# Mutating a minibinder against MGM101

The target is mitochondrial genome maintenance protein MGM101 from Eremothecium gossypii.

Target sequence: AASKMAGAQAETGVVGSRLVPGYGRTLTRALGGQVLEADTEGGGHVMTEGSVDWRRSFHGLGAKPFAAPVQEELARALEPLDIEIKPDGLLYLPEIKYRRILNRAFGAGGWGLAPRSDTIVTAKLVTREYALVCHGQLVSVARGEQDYFIDTGIPTATEGCKSNALMRCCKDLGIGSELWDPVFIKKFKKEYCMERFVEHLTTKKKKKIWLRKDREVEYPYK

Starting binder: MVKLSPAQRASLERLADLFERGDLSLEQAVAFGRALGVTDPNAGKLSTPKERLKSMYDVIVRVLQ

All structures and outcomes here are computed rather than measured, so real binding may differ.

## R to D at position 14, L to F at position 36

Which is predicted to bind more tightly, this mutant or the starting design? The start, by far. Its R14, in helix 1, forms a salt bridge with target D147, while L36, in helix 2, touches target I150. Aspartate might repel D147, but the mutant cannot be placed reliably, and neither mutation can be singled out.

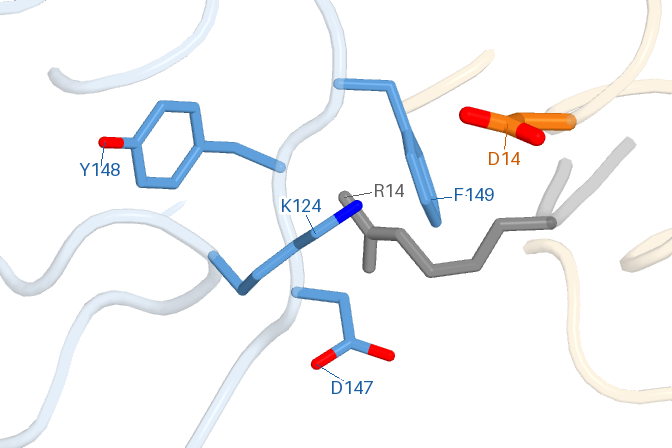
R to D at position 14 (old side chain gray, new orange), with target K124, D147, Y148 and F149 in blue. In every panel, a dashed line is a polar contact in that particular model; the description keeps to bonds found in a majority of the models.

## L to W at position 15, K to I at position 54

Is this mutant expected to bind worse than the start? Yes. W15 still meets target F149, and I54, in helix 3, keeps the contacts with target Y219. However, binder L18 loses target D147 and F149, perhaps because the bulky tryptophan displaces helix 1.

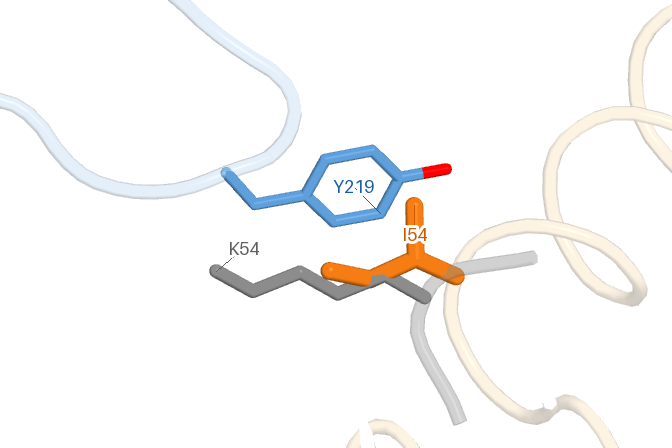
K to I at position 54, with target Y219.

## L to A at position 18

Is this one worth making for tighter binding? Probably: a slight predicted gain makes it the current lead. L18 lies against target D147 and F149, whereas alanine only grazes F149, and binder R14 loses its salt bridge. These losses don't explain the improvement.

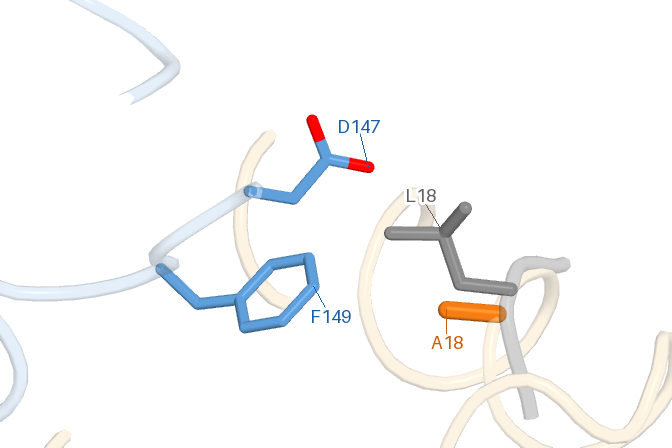
L to A at position 18, with target D147 and F149.

## K to E at position 54, R to E at position 62

Which binds more tightly, this mutant or the current lead? Neither, in the prediction, so the lead stays. E54 keeps its packing and backbone hydrogen bond with target Y219, while E62 loosens the contact with target T202. Neither helix 3 position appears to need a positive charge.

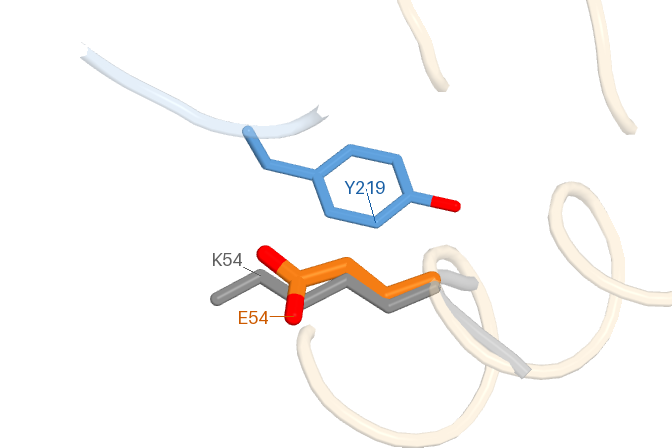
K to E at position 54, beside target Y219.

## A to K at position 18, D to E at position 58

Does this pair weaken predicted binding? Yes, it does. K18 gains a salt bridge to target D147, but the longer E58 gives up hydrogen bonds to target T202 and Y219. Binder S11 and R14 also lose hydrogen bonds to the target backbone. Either mutation could be responsible.

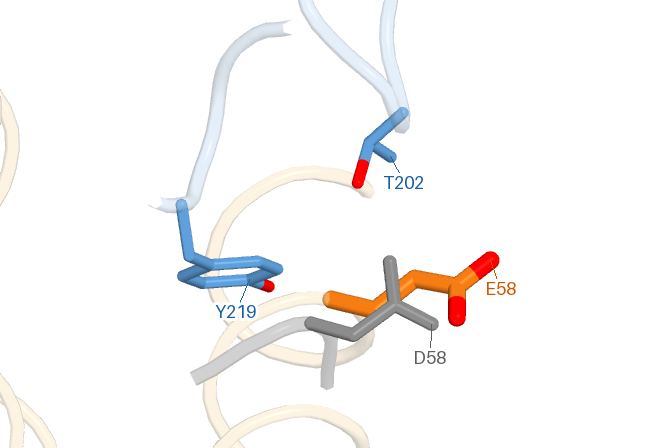
D to E at position 58, with target T202 and Y219.

## A to D at position 10, L to A at position 15

Is this mutant worth synthesizing? Likely so: predicted binding improves slightly, and both mutations join the current lead. Position 10 has no stable target contact before or after, and A15 still touches target F149. Binder E20 picks up target P220 and binder F32 picks up target I150, although helix 1 loses hydrogen bonds. A smaller residue 15 may let the binder settle differently, but its effect is not isolated.

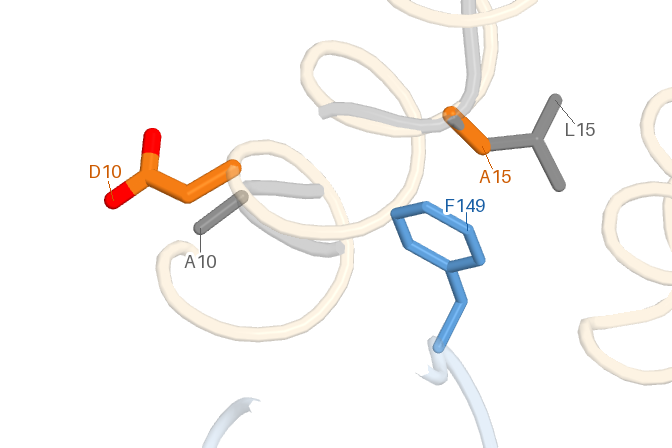
L to A at position 15 and A to D at position 10, with target F149.

## F to V at position 32

Between this mutant and the current lead, which should bind more tightly? The prediction favors the mutant, which becomes the lead. Valine touches target F149 and I150 from helix 2, just as phenylalanine does. Meanwhile, binder D10 gains a salt bridge to target K124, and binder S11 and R14 regain hydrogen bonds to the target backbone. The smaller side chain may give helix 1 room to seat itself.

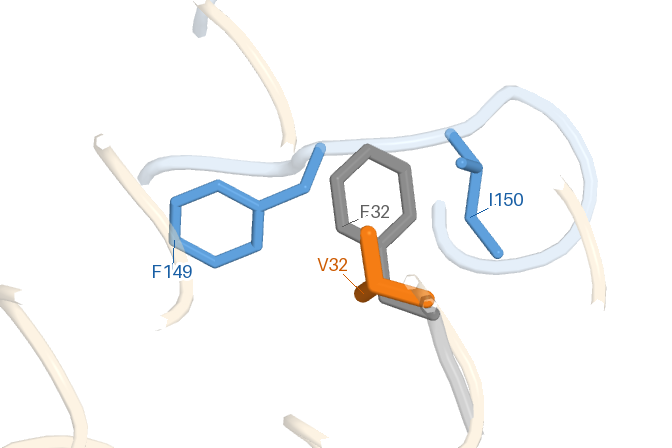
F to V at position 32, with target F149 and I150.

## K to E at position 54

Is this charge reversal alone worse for binding? No, it is predicted to be equivalent, and the lead keeps K54. Both residues rest against target Y219 and hydrogen bond to it through their backbone, which probably makes charge unimportant.

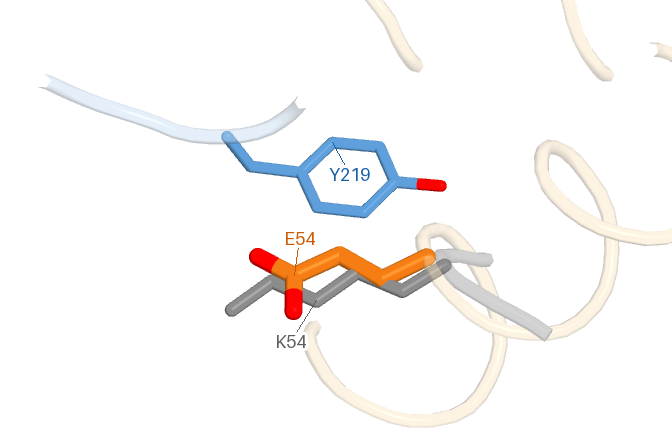
K to E at position 54, with target Y219.

## R to F at position 14

Would this mutant be worth making? No, it is expected to bind worse. Phenylalanine touches target D147 and F149 but cannot supply arginine's hydrogen bond to the backbone of target Y148. The salt bridge from binder D10 to target K124 also disappears, suggesting that packing cannot replace these polar contacts.

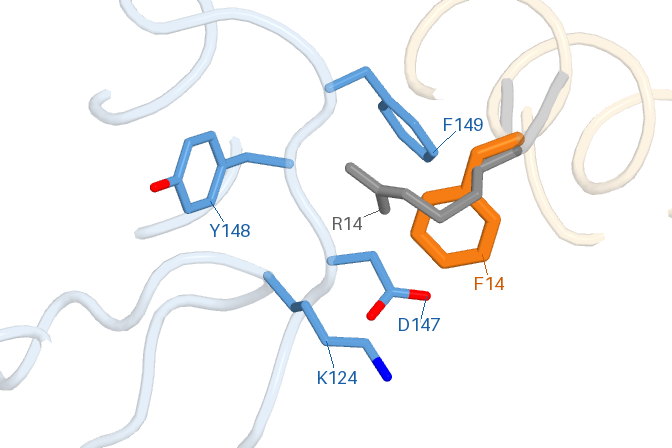
R to F at position 14, with target K124, D147, Y148 and F149.

## Y to V at position 57

Which is the tighter binder, mutant or current lead? The lead, by prediction. Valine still reaches target Y219 from helix 3, but binder E20 loses its packing against target P220. A broad aromatic ring may support this patch better than a short, branched side chain.

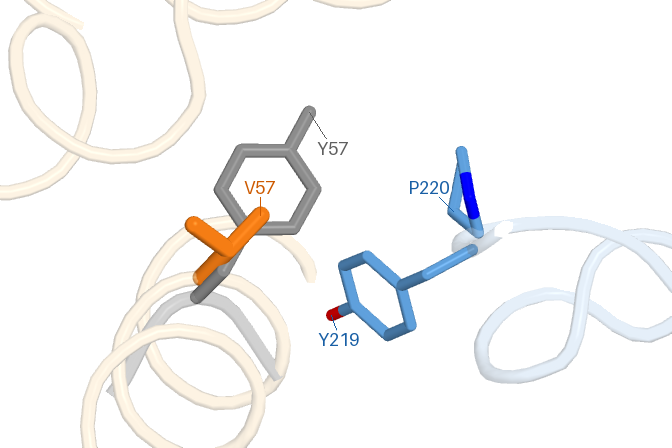
Y to V at position 57, with target Y219 and P220.

## D to Q at position 58

Is this mutant a worse binder? No, modelled binding is about the same, and the lead is unchanged. Glutamine stays against target T202 without aspartate's hydrogen bond, while binder Q65 gains contact with target T203. That bond seems dispensable, or its loss is offset.

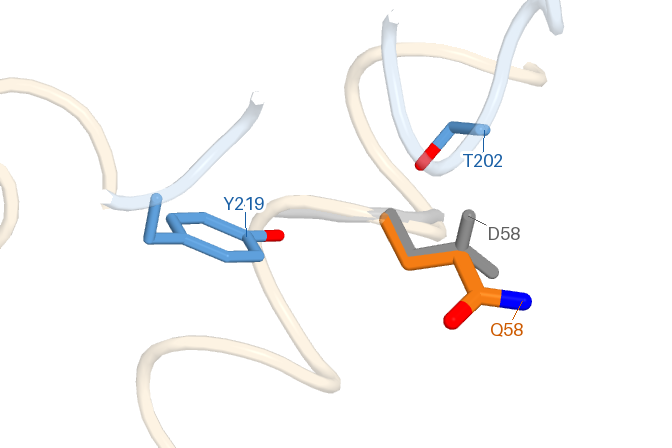
D to Q at position 58, with target T202 and Y219.

## A to W at position 35

Is this one worth synthesizing for tighter binding? Probably not, as predicted binding is unchanged, so A35 stays. Alanine touches target I150 from helix 2, and tryptophan reaches target T152 as well. There seems to be room for the ring but little reward.

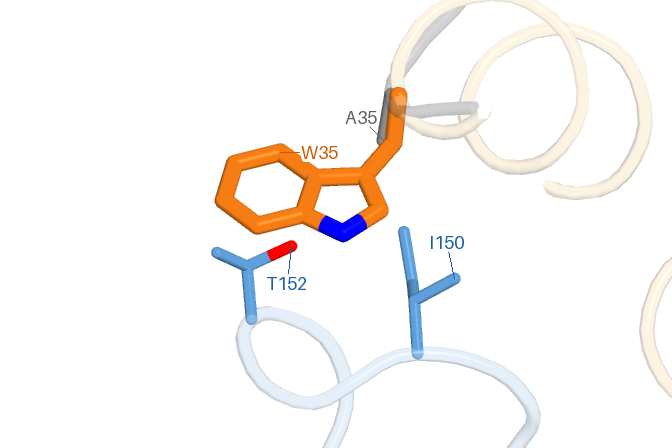
A to W at position 35, with target I150 and T152.

## D to W at position 23, Q to D at position 65

Which is expected to hold the target more tightly, this mutant or the current lead? The lead. In the loop after helix 1, W23 trades a salt bridge with target K86 for packing against K86 and L90. At the binder's tail, D65 loses faint contacts with target T202 and T203. The lost salt bridge is a plausible cause, though the mutations are only tested together.

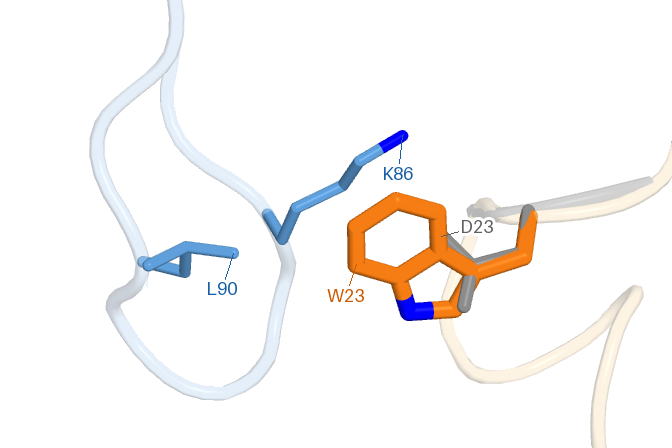
D to W at position 23, with target K86 and L90.

## R to M at position 14

Is this mutant predicted to bind worse? Yes, slightly. Methionine keeps the contact with target F149 but loses those with target K124 and Y148, and binder D10 loses its salt bridge. Its flexible chain may mimic arginine's stem while lacking the hydrogen-bonding tip.

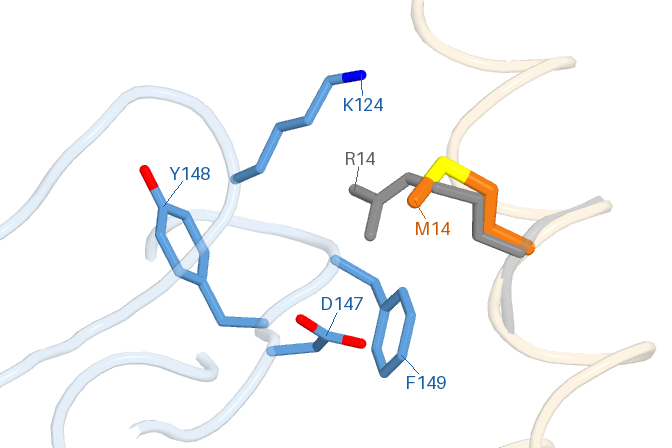
R to M at position 14, with target K124, D147, Y148 and F149.

## R to Y at position 62

Does this mutant merit synthesis? Probably not: computed binding is about the same, so R62 stays. Tyrosine lies against target T202 as arginine does, while binder D58 swaps packing on T202 for a hydrogen bond to target Y219. This and a few other new contacts bring no apparent net benefit.

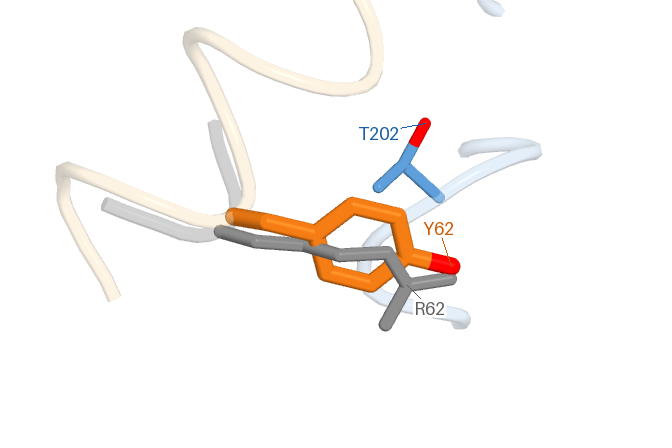
R to Y at position 62, with target T202.

## What this target wants from a binder

The best design carries A to D at position 10, L to A at positions 15 and 18, and F to V at position 32. It is predicted to bind far better than the start, with a confidently modelled interface.

Final binder: MVKLSPAQRDSLERAADAFERGDLSLEQAVAVGRALGVTDPNAGKLSTPKERLKSMYDVIVRVLQ

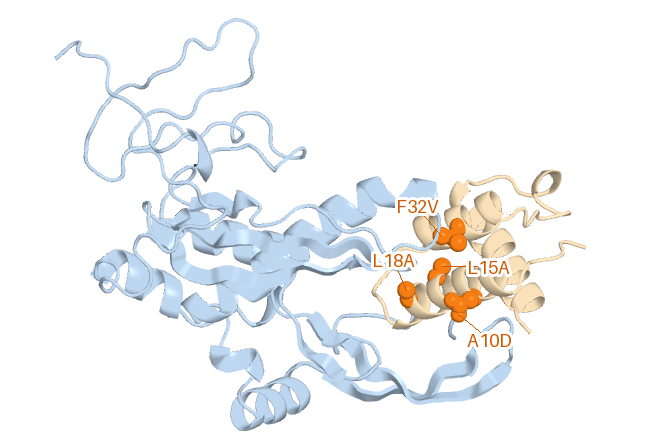
The final complex, with the target pale blue, the binder pale orange and the mutated side chains as orange spheres.

Around target F149 and I150, the predictions favor compact nonpolar side chains: V32, a nearby A18, and A15 (tested only alongside D10). They also favor arginine at binder position 14, which hydrogen bonds to the backbone of target Y148, accompanied by binder S11 on the backbone of F149 and binder D10 opposite target K124.

At the patch around target Y219 and P220, the preferred design presents F19, L26 and Y57, with tyrosine favored over valine at 57. It also keeps acidic D23 facing target K86. Binder positions 35, 54 and 62 look tolerant, and 58 accepts glutamine.

The predictions argue against replacing R14 and, less certainly, against bulk at binder positions 15, 18, 23 and 32. An added contact alone is no sign of tighter predicted binding.